The starting design was a 69-residue helical minibinder against the peroxide stress protein YaaA from Actinomycetota.

Target sequence: MLILLPPSEKKATTAGPAISVYTGVLYNALSWATLTKSAQARGSKSLIIISAKYGVLKPLDVIEPYKQKINAGEMREEVTNELSQIPTELIIDCRSSTYKTVWTPPHEKSVEIKVFTKVDGTKKVITHMSKKTRGEVTRLLLLSKKLPTNPRELQAIVAQHYECELLPASENYPWVLEVIC

Starting binder: PSELQKKILKTLSDLYFGHKRMEHAFLEMENEYEISGKYPQSAVDMAGRMAKAHGEAKDKIKAIENAVA

In silico complex, binder last:
Amino acid sequence: MLILLPPSEKKATTAGPAISVYTGVLYNALSWATLTKSAQARGSKSLIIISAKYGVLKPLDVIEPYKQKINAGEMREEVTNELSQIPTELIIDCRSSTYKTVWTPPHEKSVEIKVFTKVDGTKKVITHMSKKTRGEVTRLLLLSKKLPTNPRELQAIVAQHYECELLPASENYPWVLEVIC
Amino acid sequence: PSELQKKILKTLSDLYFGHKRMEHAFLEMENEYEISGKYPQSAVDMAGRMAKAHGEAKDKIKAIENAVA
């Protein structure tokens, strides 16, 4: 299993592990430091962070804080070559739209997490709630004793905490897990 | 279920999920407009995806009509 995370504009002031340097809403909700040791071990094997400066990062890779903006065109080839070589049964895509263009995973085993908020019975996208919920979904997956190996197992875990619906993949589209927060 | 029943259920399922993808594209584009006050280049790409999903829905409705004829 791989979980793809975007970077954060908010960063710590000093160098450290990538998972600790990114301090935005998603990373606050993930709350890495409060995970059990076993959950952190699962996270070290499963989490991939896409960085505007560093490309592909693992959680414990040491980085310096930076302000560089993403250039997806320049980064796409390197990231694609690196990530396409990682064998996995399931890819859980928690990236923001900006970072999705850097790599297109195989549709048949990729699930995009799409978050919506009901406001007076109407679905809306709220960026802050989307970031928070993606962090919370990542956290609950890492705390799970058994990691999902397919989109329906992913849905079953998330459904314990959120109203959600799984949309099947096609030739042109990945799976989508619609999550209502 | 019969093979015909399976085909009809598959087509109805595909129509439902095509509609859901169109809804997602609309809601995402609405949020981008609310944040930026502009329709970014991704809005043109979203409009293309919505038009394709609409065309696929029309084809699936035609397939149901043919299957029950």

The binder laid its first helix across the target's strands and neighbouring loops. At one end, its Tyr16, Phe17 and Arg21 met the target stretch from Glu165 to Pro174. In the middle, binder Lys20, Glu23, His24, Leu27 and Glu28 faced target Phe116 and Leu167 and the charged side chains around them. Binder Asn31 marked the far end. All the structures and binding effects that follow came from computation, not measurement.

## Design 1: N31E

Binder Asn31 rested on target Val125 and hydrogen-bonded to Thr127. With N31E applied, predicted binding stayed flat. Glutamate kept both contacts and added a hydrogen bond to the Thr127 backbone, perhaps gaining only enough to pay for stripping water from a charged group.

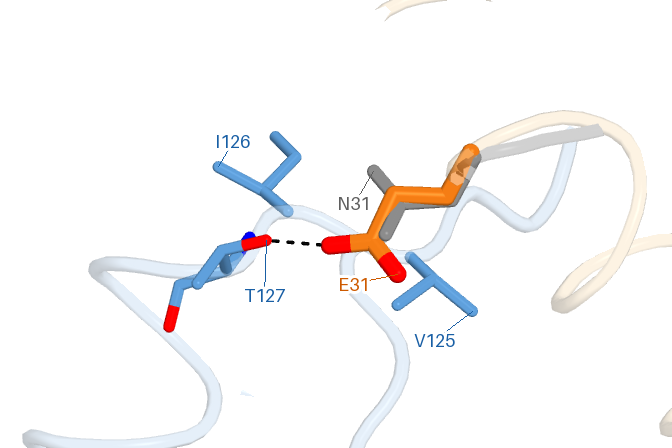
N31E beside target Val125, Ile126 and Thr127, with the old side chain gray, the new one orange and the target's residues blue. Here and below, any dashes link polar atoms that lie close in one sampled model; the discussion ignores those that don't recur across predictions.

## Design 2: N31Q

The same asparagine, against target Val125 and Thr127, was lengthened without adding charge. In the N31Q variant, the modelled interaction was essentially preserved. Glutamine made the same contacts, suggesting that several polar side chains could serve here. The starting design stayed in place.

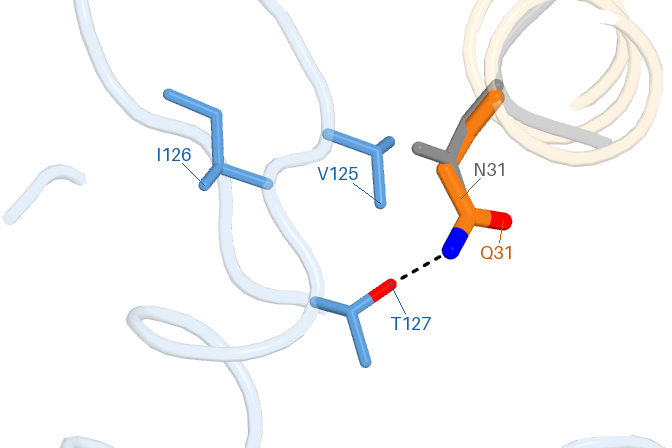
N31Q near target Val125, Ile126 and Thr127.

## Design 3: K52M

Lys52, on the binder's second helix, only grazed target Asn172. K52M had no appreciable effect on predicted binding. Methionine found no lasting partner, and the lysine had probably contributed little.

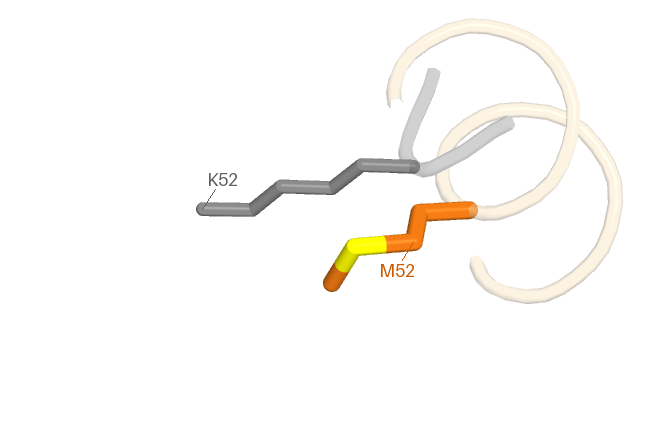
K52M, with the old binder laid onto the new pose and no target residue close enough to draw.

## Design 4: E23Q

Binder Glu23 formed a salt bridge with target Lys123 but also sat near the negative Glu178. E23Q appeared inconsequential for computed binding. Glutamine merely brushed Lys123, so losing an attraction and a repulsion together may have cancelled out.

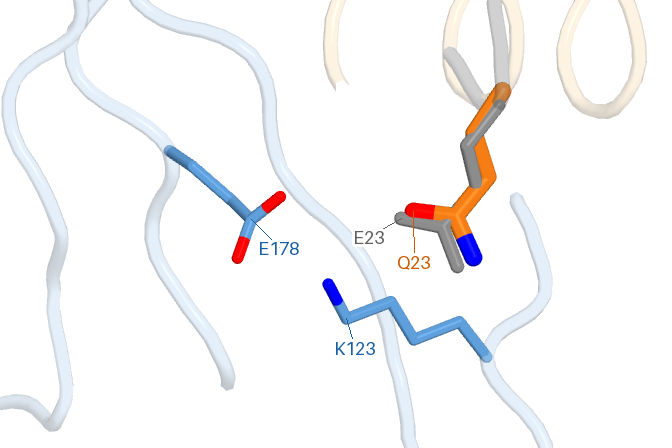
E23Q with target Lys123 and Glu178.

## Design 5: F17Y+H24F+E28R

Binder Phe17 lay on target Leu167 and Pro168. His24 nestled among target Lys114, Phe116, Leu167 and Glu178, hydrogen-bonding to the last, while Glu28 paired with Lys114. F17Y+H24F+E28R left the predicted hold far looser than that of the best design so far.

No reliable binding pose emerged. Phenylalanine cannot supply histidine's hydrogen bond, and arginine would face a positive lysine, but these changes were not tested separately.

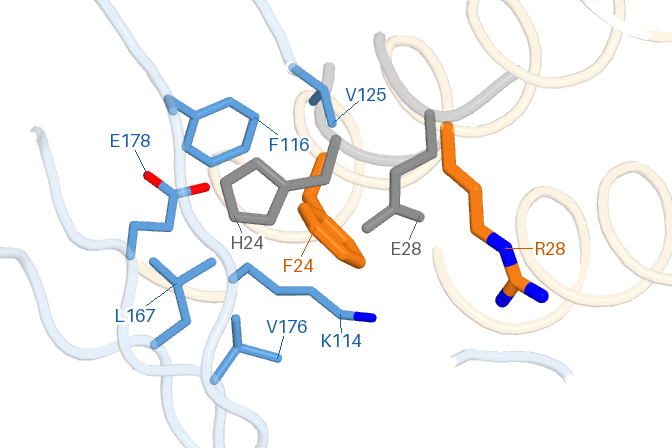
H24F and E28R among target Lys114, Phe116, Leu167 and Glu178.

## Design 6: Y16M+L27F+R49Q

Binder Tyr16 leaned on target Glu165 and hydrogen-bonded to it, Leu27 fitted against Phe116 and Lys123, and Arg49 skimmed Tyr173. When Y16M+L27F+R49Q was applied, predicted binding fell sharply. The model could not place the binder with confidence. Crowding at position 27 or the loss of the tyrosine hydroxyl might have contributed.

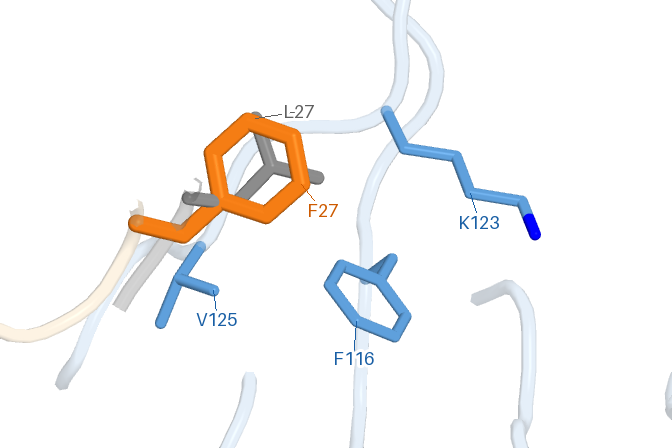
L27F beside target Phe116, Lys123 and Val125.

## Design 7: F17H

Binder Phe17 presented a nonpolar ring to target Leu167 and Pro168. In the F17H variant, the predicted interaction was greatly strengthened, making this the best design so far.

Histidine touched the same residues. Elsewhere, binder Lys20 settled against target Glu165 and Glu30 formed a salt bridge with Lys124, although Lys58 approached the like-charged Lys123. A more polar ring may have suited this site beside a loop, letting the helix seat differently.

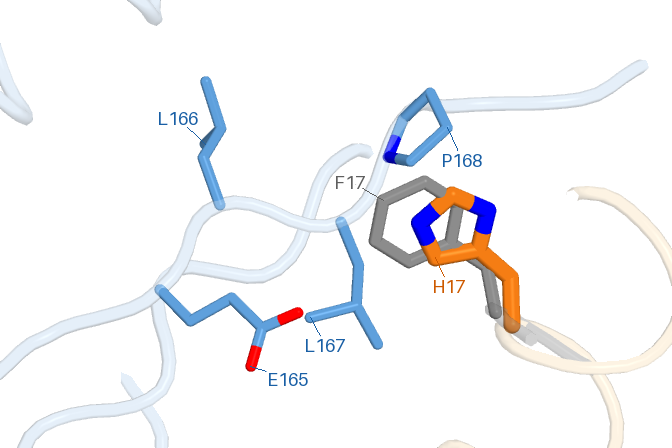
F17H next to target Glu165, Leu166, Leu167 and Pro168.

## Design 8: R21K+E23K+E28A

Binder Arg21 hydrogen-bonded to the backbone of target Pro168 and Pro174 and lay against Tyr173. Glu23 and Glu28 paired with target Lys123 and Lys114. R21K+E23K+E28A greatly weakened predicted binding, and no dependable pose remained. Lysine lacks arginine's broad hydrogen-bonding head, and both glutamate pairings were removed, so the cause could have been shared.

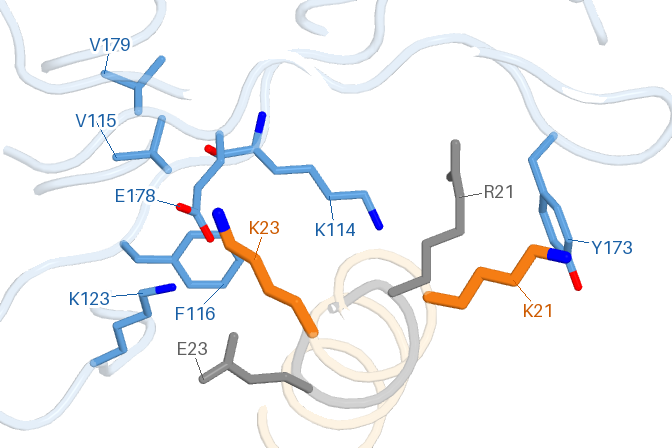
R21K and E23K, laid onto the earlier design's pose, with target Lys114, Lys123, Tyr173 and Glu178.

## Design 9: E23D+L27F+E32A

Binder Glu23 paired with target Lys123, Leu27 touched Phe116 and Lys123, and Glu32 just reached Ser97. E23D+L27F+E32A appeared highly detrimental to predicted binding. The binder's placement was uncertain. Having figured in an earlier large loss, the bulkier Phe27 was a suspect, though aspartate's shorter reach could also have mattered.

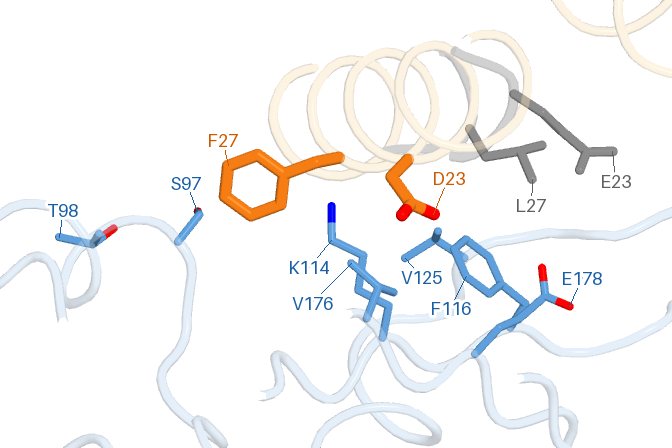
L27F and E23D, laid onto the earlier design's pose, near target Lys114, Phe116, Val125 and Glu178.

## Design 10: Y16E+E30R+K58V

Binder Tyr16 hydrogen-bonded to target Glu165, Glu30 paired with Lys124, and Lys58 sat near Lys123. Y16E+E30R+K58V left the modelled hold about as it was.

Glu16 and Arg30 now faced like charges, and binder Lys20 no longer rested on Glu165. However, Val58 removed a repulsion, binder Lys62 gained a salt bridge to Glu165, and Arg21 reached Leu167. These effects may have balanced, and the F17H design remained the reference.

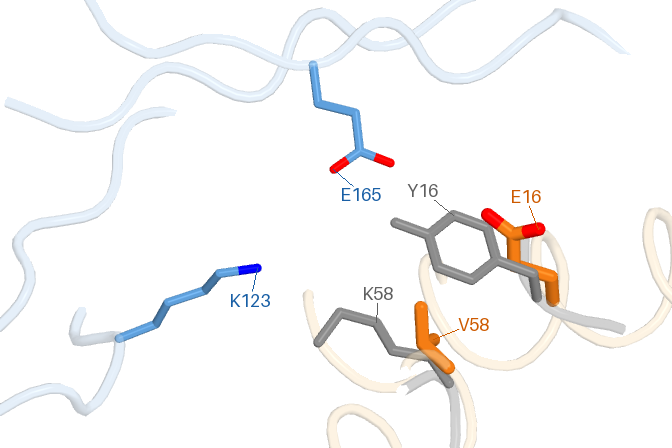
Y16E and K58V with target Lys123 and Glu165.

## Design 11: M29Q

Met29, on the binder's first helix, had no persistent contact with the target. With M29Q applied, computed binding dropped steeply.

Glutamine had no partner either, but the contacts that had arrived with His17 disappeared: Lys20 resting on target Glu165, Glu30 pairing with Lys124, and Lys58 lying near Lys123. The effect was presumably indirect, and the contacts did not reveal its origin.

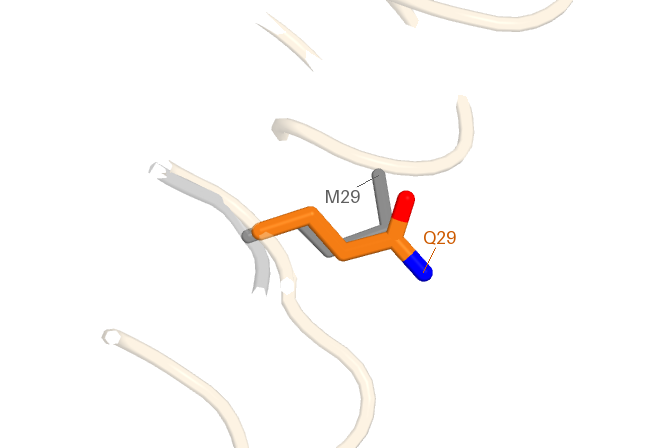
M29Q, with no target residue close enough to draw.

## Design 12: K20A

Binder Lys20 formed salt bridges with target Glu165 and Glu178 and lay along Leu167, despite the nearby Lys123. In the K20A variant, the predicted interaction was severely weakened.

Alanine scarcely reached Leu167, and binder Glu28 stopped lying against target Lys114. In this pose, lysine seemed to do two jobs, with its tip matching the acids and its hydrocarbon stem covering the leucine.

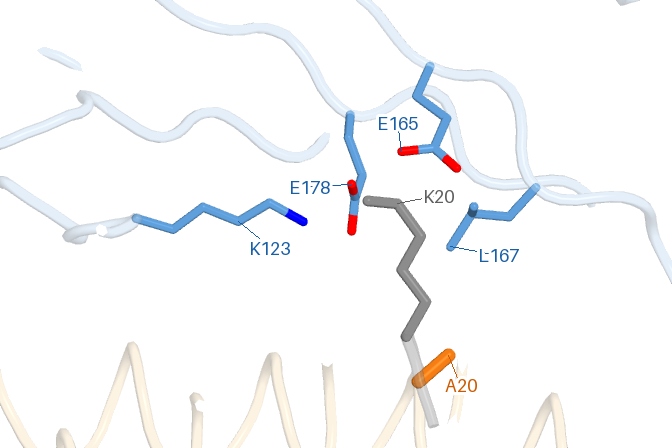
K20A among target Lys123, Glu165, Leu167 and Glu178.

## Design 13: H17Y+M29Q+A69K

Binder His17 sat on target Leu167 and Pro168, while Met29 and the terminal Ala69 made no lasting target contact. H17Y+M29Q+A69K improved predicted binding and became the best design so far.

Tyrosine kept the same partners, and neither Gln29 nor Lys69 engaged the target. A large ring with a polar tip may have suited position 17, but no single change could be credited. Notably, M29Q had been costly alone, so its effect seemed to depend on the surrounding sequence.

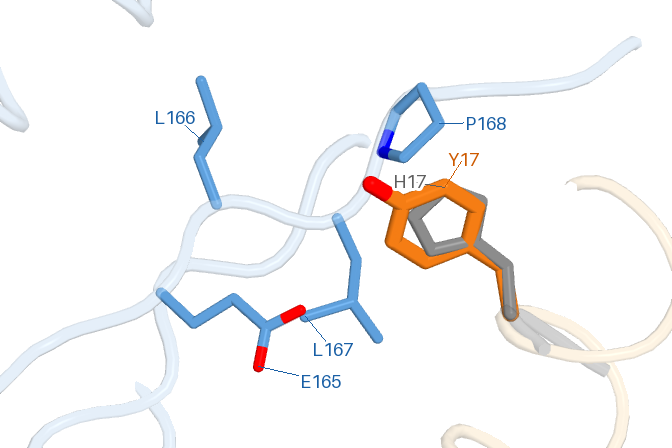
H17Y beside target Glu165, Leu166, Leu167 and Pro168.

## Design 14: Y17H+G55A+D59N

Binder Tyr17 covered target Leu167 and Pro168, whereas Gly55 and Asp59 on the second helix had no steady partners. Y17H+G55A+D59N appeared strongly detrimental to modelled binding.

Histidine kept the local contacts, and Ala55 and Asn59 made none. Binder Lys20 no longer lay against target Glu165, His24 lost Leu167, and Lys58 left Lys123. His17 with Gln29 had fared poorly before, but the second-helix changes could equally have disturbed the fit.

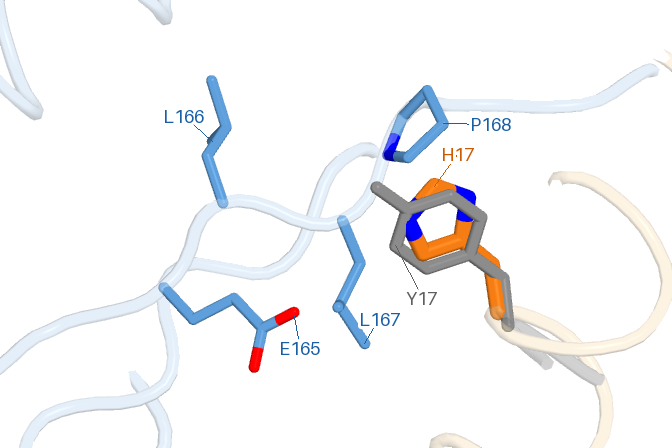
Y17H near target Glu165, Leu166, Leu167 and Pro168.

## Design 15: L27W

Binder Leu27 was tucked against target Phe116 and Lys123. L27W left the predicted hold much looser, with no trustworthy pose. This time the position was changed alone. Together with the phenylalanine designs, it suggested a space that accommodated leucine but not a bulky ring.

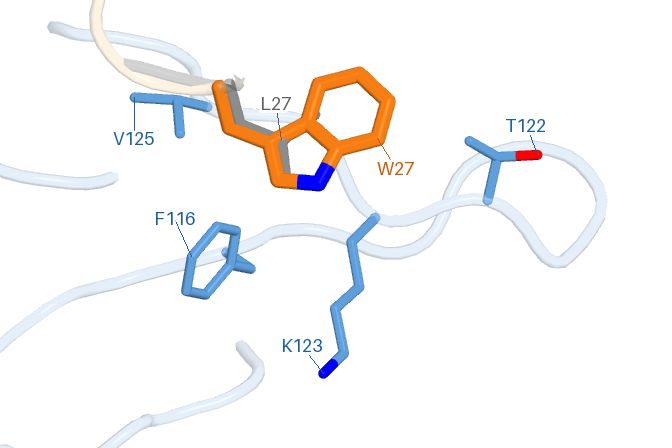
L27W against target Phe116, Thr122, Lys123 and Val125.

## Design 16: T11I+Y17H+K20A

Binder Thr11 had no regular target contact, Tyr17 lay on Leu167 and Pro168, and Lys20 bridged Glu165 and Glu178. When T11I+Y17H+K20A was applied, predicted binding stayed roughly level.

The pose shifted, with neither Ile11 nor Ala20 engaging the target. His17 now touched target Leu167 and Tyr173 and hydrogen-bonded to the Pro168 backbone, while binder Asp14 gained hydrogen bonds to Ser170 and Asn172. Binder Tyr16 and Arg21 lost their hydrogen bonds to the target. The new grip on the loop may have compensated for the missing lysine, but this design was not carried forward.

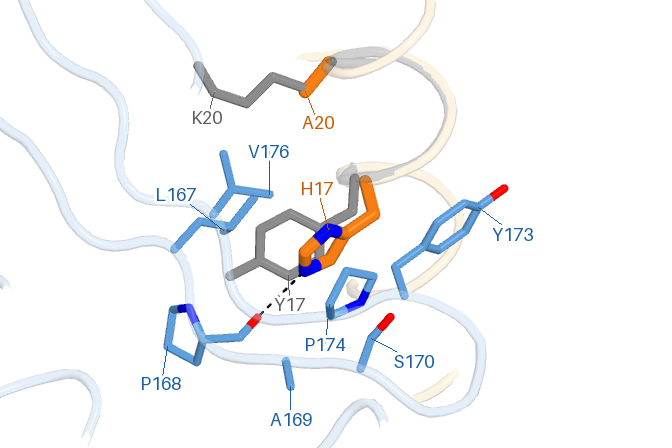
Y17H and K20A, with the old binder laid onto the new pose, near target Leu167, Pro168, Ser170 and Tyr173.

## The overall result

The best design was Design 13, which differed from the start by F17Y+M29Q+A69K. It was predicted to bind far better, with a confidently modelled interface.

Final binder: PSELQKKILKTLSDLYYGHKRMEHAFLEQENEYEISGKYPQSAVDMAGRMAKAHGEAKDKIKAIENAVK

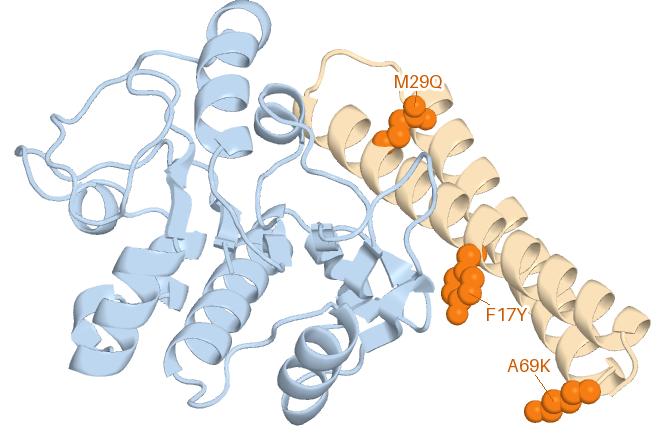
The final complex, with the target pale blue, the binder pale orange and the side chains that differ from the start as orange spheres.

## What the target wanted

The predictions favored one helix whose nonpolar contacts were framed by matched charges. At binder position 17, they favored a ring with some polarity over target Leu167 and Pro168, either histidine or tyrosine depending on the other residues. Position 20 called for a long, positive side chain between target Glu165 and Glu178, dispensable only in a shifted pose. Position 27 called for a leucine-sized side chain against target Phe116.

Binder Arg21 on the target's loop backbone, His24 at Glu178 and Glu28 at Lys114 also looked worth keeping, although they were changed only in combinations. There was more freedom at positions 23 and 31, which accepted other polar residues, at 52, and in one combination at 16.

The predictions argued against bulky aromatics at 27, against removing several polar pairings at once, and against assuming that a residue away from the interface, such as 29, could be changed without consequence.